Side-chain swaps in a minibinder against 3-hydroxyacyl-ACP dehydratase

The target was 3-hydroxyacyl-ACP dehydratase from Bacteroidota.

Target sequence: MLTDLFTIESVTEENPCAFLAKASVDANHPVFQGHFPGIPVLPGVCSLYLIRTCAERFLGCCMRYNTVDFCKFTAMIDPLRNEQITVKGNIKQDEEEIQIKAMMLYGNRTVLKLQATMREITL

Starting binder sequence: GKYTFFVEWDGETFEIEEEEDKLENGITPASAFLIIEDEDDPNNYDLVEIFVLASIDEDGELKVSVYVAILDSDGDDFSTEPLTKYSVVN

Folding the sequences together gives this model.
């Protein structure tokens, strides 16, 4: 379903504990037909999926969310504006526990702030 | 001041807060997130978002829509539906 929703253009290391990712979203994706008719808005769960995927690419491992400790939606993402998504992540890793503080921007506007924990998984 | 939304879904109550002055400036989303585990497979879970779209119009009337959105951990299944079991406190 989400296989073609996002295109991750880059994930770059800002420092050993921080990454910056650039992505785009397909405004024609079927997810927007039900969310919401006439007013497309990127679902927050899709943003969490993208953040995890970026963090996986930065760390080189597969992960799952354990907890979402804080998530604040500060603006809606209208995919029709065709702006770039930016994900900034700060990682603390202790064995298999990974704490992330992330911020997502759409164009120049902050749209989401996240504090969560994840763990490495083996597929 | 602020508004507090108490939303019922799947036998749980979610408390979601938003500042009143943000609602006066337009439609503002506010969310709570939940992870639902598959007991048999630690790699399989759902991300669940309860979210509130809320605004205050020029007559001071609060307009609210509440939804649940669910995405599986593989990103294969997405669903959303409106919720009607909620209350608001100011």
């Amino acid at each position: 379903m989400l296989t073609d929703l996002f295109t991750i253009e880059s994930v770059t290391e800002e420092n050993p504990c921080a990454f910056l990712a650039k992505a785009s979203v397909d405004a024609n994706h079927p997810v927007f037909q039900g969310h919401f008719p006439g007013i497309p808005v990127l679902p927050g769960v899709c943003s969490l999926y993208l953040i995890r995927t970026c963090a996986e690419r930065f760390l080189g491992c597969c992960m799952r969310y354990n907890t979402v400790d804080f998530c604040k939606f500060t603006a809606m993402i209208d995919p029709l504006r065709n702006e770039q998504i930016t994900v900034k992540g700060n990682i603390k890793q202790d064995e298999e526990e990974i704490q992330i503080k992330a911020m997502m921007l759409y164009g120049n506007r902050t749209v989401l702030k996240l504090q969560a924990t994840m763990r490495e998984i083996t597929l | 001041g602020k508004y507090t939304f108490f939303v019922e879904w799947d036998g749980e109550t979610f408390e979601i807060e938003e500042e009143e002055d943000k609602l006066e400036n337009g439609i503002t989303p506010a969310s709570a997130f939940l992870i639902i585990e598959d007991e048999d497979d630690p790699n399989n879970y759902d991300l669940v978002e309860i979210f509130v779209l809320a605004s205050i119009d020029e007559d001071g009337e609060l307009k609210v829509s509440v939804y649940v959105a669910i995405l599986d951990s593989d990103g294969d299944d997405f669903s959303t539906e409106p919720l009607t079991k909620y209350s608001v406190v100011n």

All structures and binding effects described here were computed, not measured in a laboratory.

After the swaps S31A/S65R, the binder's predicted affinity was higher than at the start. On strand 3, S31 had only grazed target C71 and F73, whereas A31 rested against F73. Position 65, on strand 5, made no lasting contact before or after. A nonpolar methyl group may have suited the aromatic ring better than a hydroxyl, although neither swap was tested alone. This mutant became the baseline.

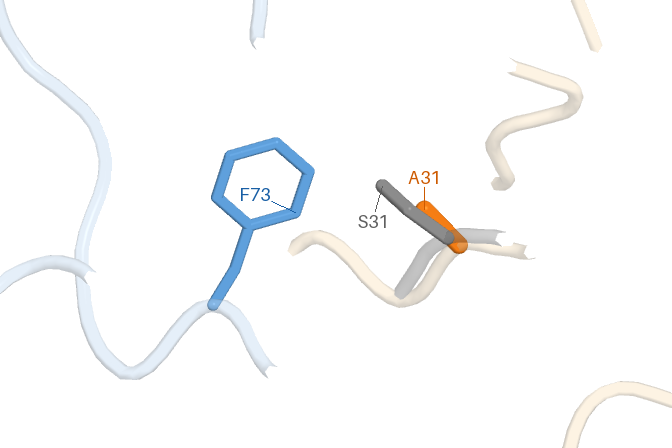
S31A beside target F73, with the old side chain in gray, the new one in orange and target residues in blue. In every panel, a dashed line is a polar contact in that particular model; some don't hold up in repeat predictions, and the text doesn't count them.

P29R/L34K made the binder stickier toward the target in the prediction. On strand 3, P29 had lain against target F73 and M76. R29 kept F73, reached V41 and hydrogen-bonded to the L42 backbone, a bond proline cannot donate. This plausibly helped, as position 34 stayed out of steady contact. Both swaps were carried forward.

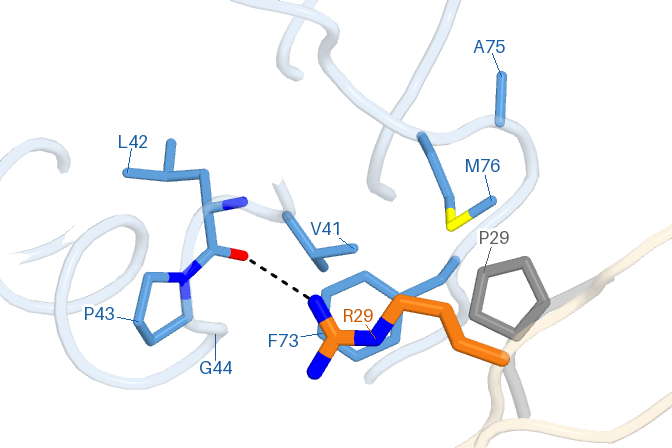
P29R with target V41, L42, F73 and M76.

Modelled engagement by the F33K/E37D/L47F mutant waned sharply, and the baseline stood. Binder F33, on strand 3, had filled a hydrophobic patch formed by target G44, V45, L48, V68, C71 and F73. The mutant docked differently: K33 brushed target F36, F47 moved to target F36, V41 and M76, and D37 lacked the salt bridge to target R64. The cost of burying a lysine may have driven the rearrangement.

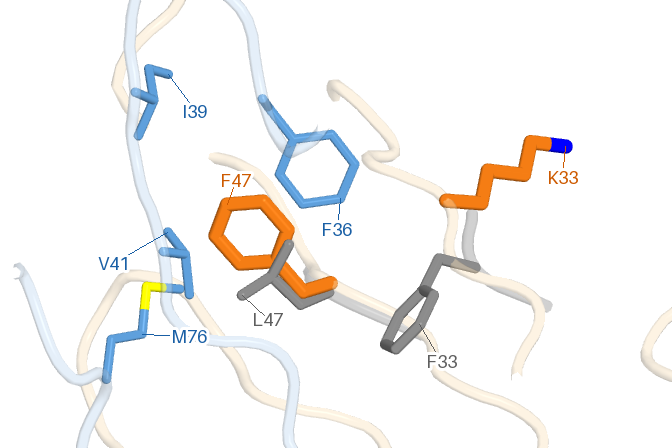
F33K and L47F near target F36, I39, V41 and M76, with the old binder laid onto the new pose.

F33I/E37L was predicted to perform about on par with the baseline and was not adopted. I33 kept target L48, V68, C71 and F73 but not G44 or V45, and L37 gave up the salt bridge to target R64. Neither the aromatic ring nor the charge pair therefore seemed essential.

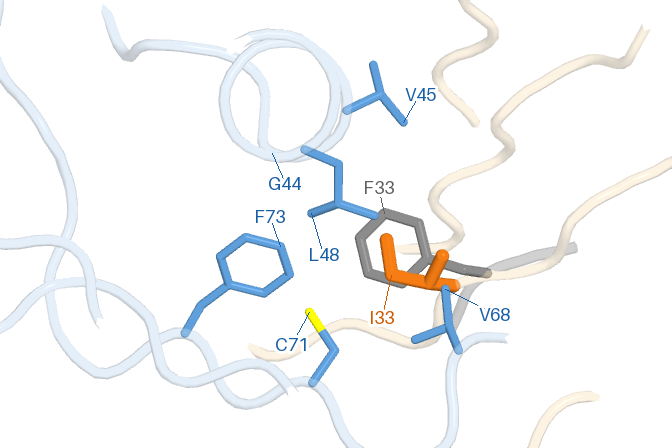
F33I among target G44, V45, L48, V68, C71 and F73.

For F33L/L53Y/G75E, the computed outcome was strongly negative for binding. L33 touched the same residues as the tolerated isoleucine, and Y53, on strand 4, added target M76. The loop residue G75 had formed backbone hydrogen bonds with target M1 and L2, which E75 lost. Glycine's flexibility may have mattered there, but the other swaps could not be excluded.

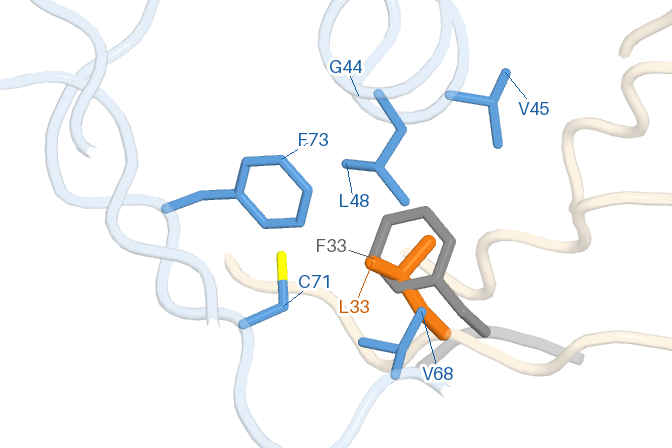
F33L among target G44, V45, L48, V68, C71 and F73.

Setting I27K/E37R against the baseline gave roughly a predicted tie, so neither swap was kept. Loop position 27 shifted from target M76 to I39. R37 put a like charge near target R64 but hydrogen-bonded to target N66 and the Y65 backbone, perhaps offsetting the repulsion.

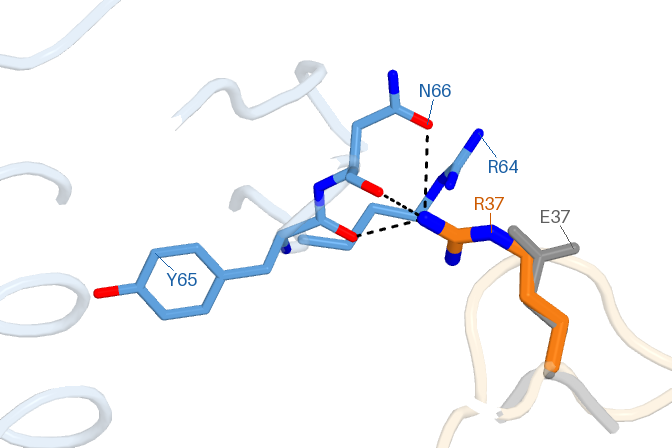
E37R with target R64, Y65 and N66.

After L47F/Y67F, the expected affinity was lower than the baseline's. On strand 4, F47 retained target V45 and Y65 but lost L48, while F67, on strand 5, met target F36 as the tyrosine had. A rigid ring may have fitted position 47 less well than leucine.

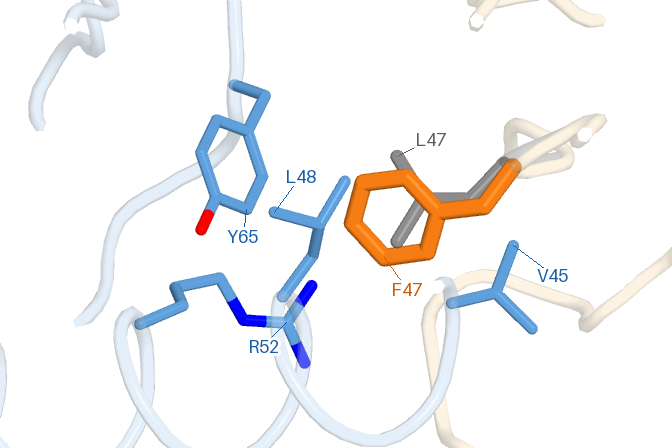
L47F with target V45, L48, R52 and Y65.

R29Y/F33S rendered the modelled binder less sticky. Y29 lay against target F73 and M76 and bonded to the backbone of G44 instead of L42. S33, however, scarcely reached the hydrophobic patch, and leaving that surface poorly covered was the likelier cost.

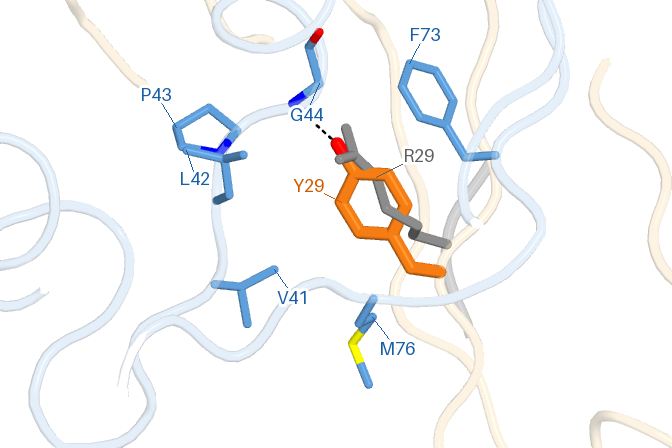
R29Y with target L42, G44, F73 and M76.

Predicted engagement by Y45F/E49I/F51N, all on strand 4, was essentially unchanged, and the baseline was retained. F45 lost the hydrogen bonds to target R52 and Y65, and N51 let go of target H35 and F36. E49 had hydrogen-bonded to the backbone of target G44 and V45. I49 instead nestled against these residues and F73, which may have compensated.

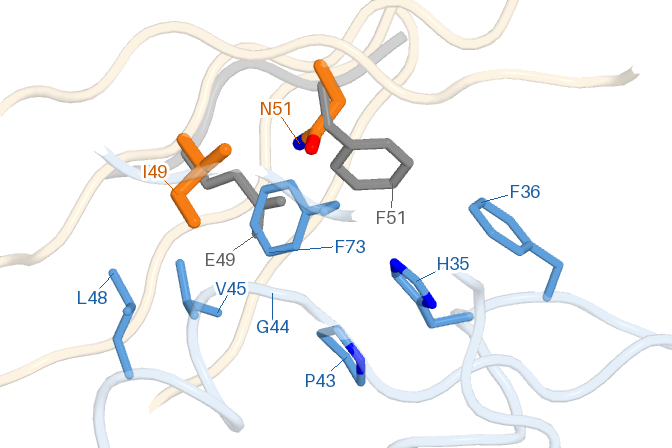
E49I and F51N with target H35, F36, G44, V45 and F73.

The E37D/Y45L mutant performed much like the baseline in the calculation and was set aside. The shorter D37 still paired with target R64. L45 also touched R64 but lost target R52 and Y65, again suggesting that the binder tyrosine's hydrogen bonds were dispensable.

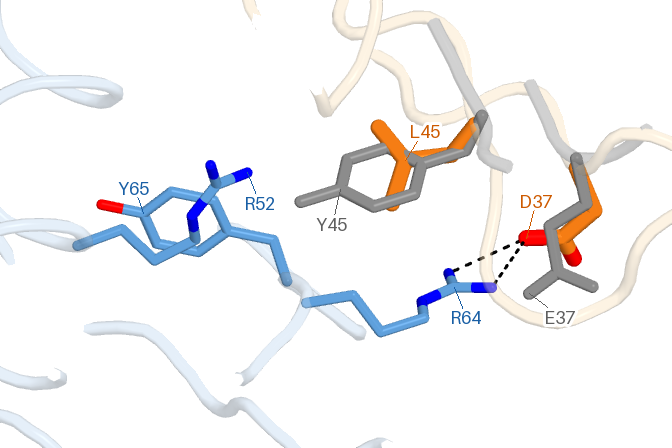
Y45L and E37D with target R52, R64 and Y65.

The computed effect of A31F/E49T was a large loss of binding. Despite its size, F31 only skimmed target F73, where alanine had sat closely. T49 touched target V45 without glutamate's bonds to the backbone, and binder F33 lost target G44 and V45. The isoleucine mutant had tolerated similar losses, so either threonine compensated less well or bulk at position 31 added a penalty.

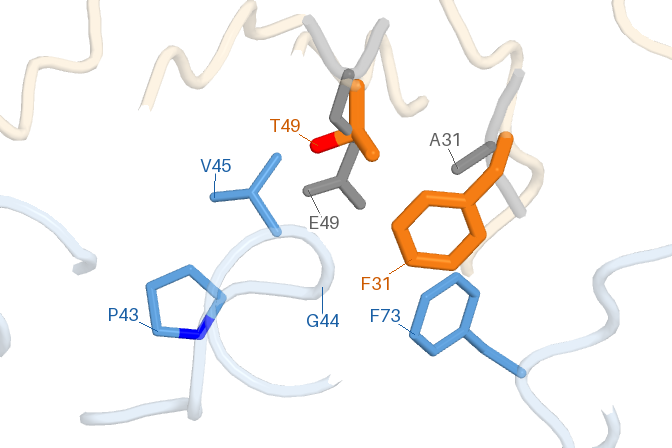
E49T and A31F with target P43, G44, V45 and F73.

Between R29V/E49T and the baseline, the predicted advantage lay with the baseline. V29 held target F73 but lost V41 and the bond to L42, and T49 hardly reached target G44 and V45. A new salt bridge from binder D21 to target K72 apparently did not make up for the shortened side chains.

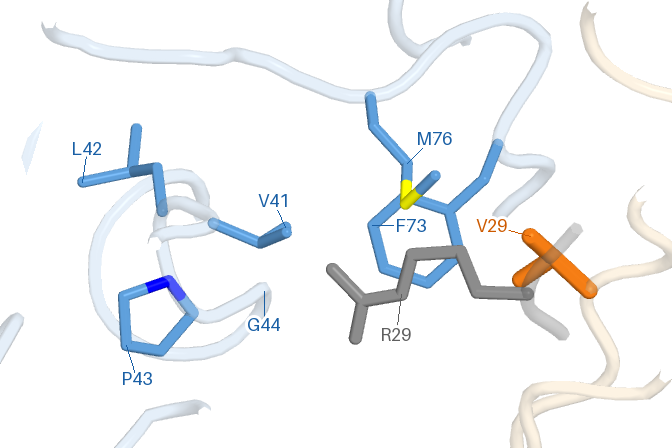
R29V with target V41, L42 and F73.

After the loop swaps S73V/D76F, predicted affinity was about the same, and the baseline stayed. Position 73 bonded to target R52 through its backbone, as either serine or valine could. F76 gained a backbone hydrogen bond with target M1, without evident net benefit.

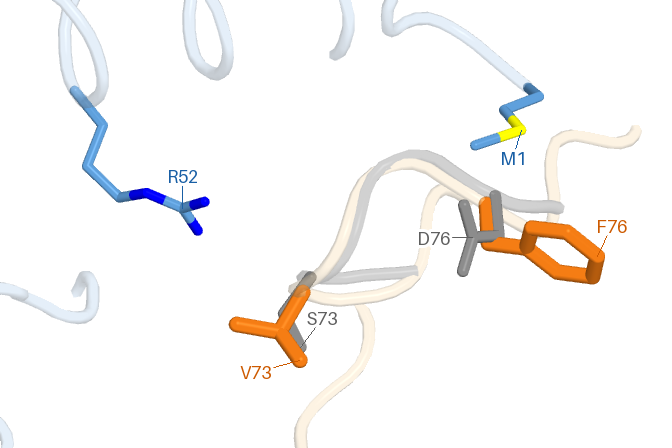
D76F and S73V with target M1 and R52.

I35Y/E49R was predicted to leave the binder far less sticky. On strand 3, I35 had lain along target Y65, N66 and T67. The mutant could not be placed reliably, so no new contacts explained the result. Arginine would be a poor partner for the target backbone NH groups that E49 presumably engaged, and tyrosine may have been too bulky.

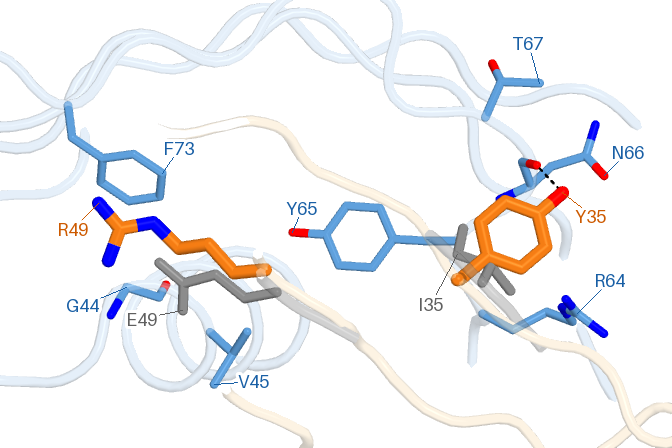
I35Y and E49R with target G44, V45, Y65, N66 and T67.

Computed engagement by F33K/D76H fell steeply. K33 kept only target L48 and V68 from the hydrophobic patch, and the binder shifted, while H76 grazed target M1 as aspartate had. Charge in a nonpolar site was again the probable cause.

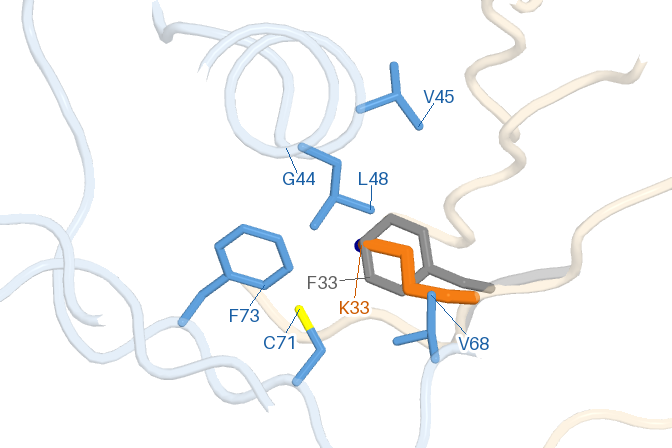
F33K among target G44, V45, L48, V68, C71 and F73.

E49S/F51Y fared worse than the baseline in the prediction. S49 was barely in reach of target V45. Y51 took over the bonds to the target G44 and V45 backbone and spread onto P43 and F73, yet its neutral hydroxyl may have been an inadequate substitute for the carboxylate.

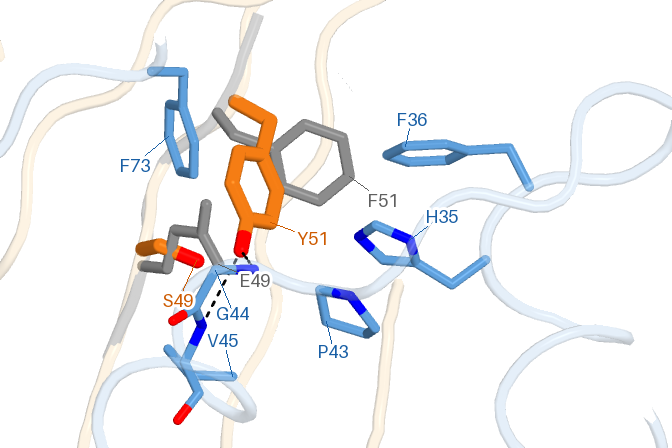
F51Y and E49S with target H35, F36, P43, G44, V45 and F73.

For F6Y/R29Q/D46K, the computed outcome was positive for binding, and the swaps were kept. Q29 retained target F73 but lost V41 and L42, while positions 6 and 46, on strands 1 and 4, remained without stable contacts. Binder K22 no longer sat near the like charge of target K72 and bonded to the F73 backbone, and the backbone of binder P42 gained a bond to target R119. These indirect changes may have helped, but the swapped residues' own contacts did not explain the gain.

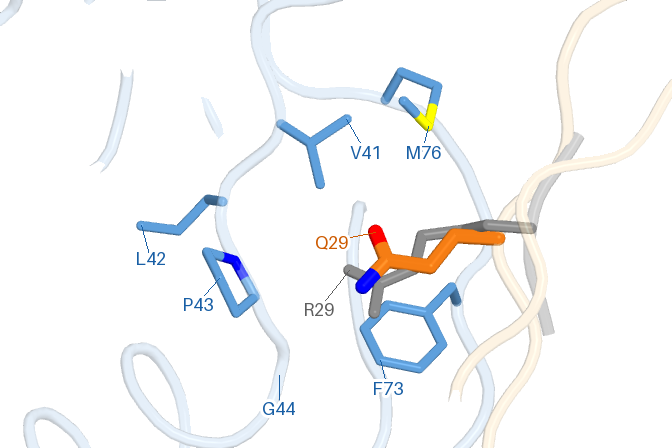
R29Q with target V41, L42 and F73.

This mutant was the best overall. It carried F6Y/P29Q/S31A/L34K/D46K/S65R and was predicted to bind far better than the starting design, with a confidently modelled interface.

Final binder sequence: GKYTFYVEWDGETFEIEEEEDKLENGITQAAAFKIIEDEDDPNNYKLVEIFVLASIDEDGELKVRVYVAILDSDGDDFSTEPLTKYSVVN

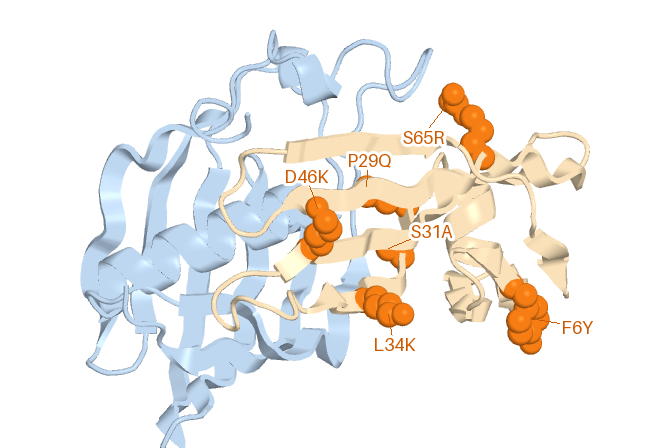
The final complex, with the target in pale blue, the binder in pale orange and side chains that differ from the start as orange spheres.

Taken together, the predictions favored a nonpolar sheet face on the binder: F33 or isoleucine over target L48, V68 and C71, leucine at 47 against target V45 and L48, I35 along target Y65 to T67, and a small A31 with Q29 beside target F73. At binder position 49 they favored glutamate bonded to the target G44 and V45 backbone, with isoleucine tolerated in one combination. Binder L71 and F78, never swapped, extended the cover around target V45, and G75 held a loop against the target's N-terminus. Binder positions 37 and 45 were more permissive. Since swaps always came in groups, individual blame remained an inference, but the predictions argued against lysine or serine at 33, phenylalanine at 31 or 47, tyrosine at 35, serine, threonine or arginine at 49, and glutamate at 75.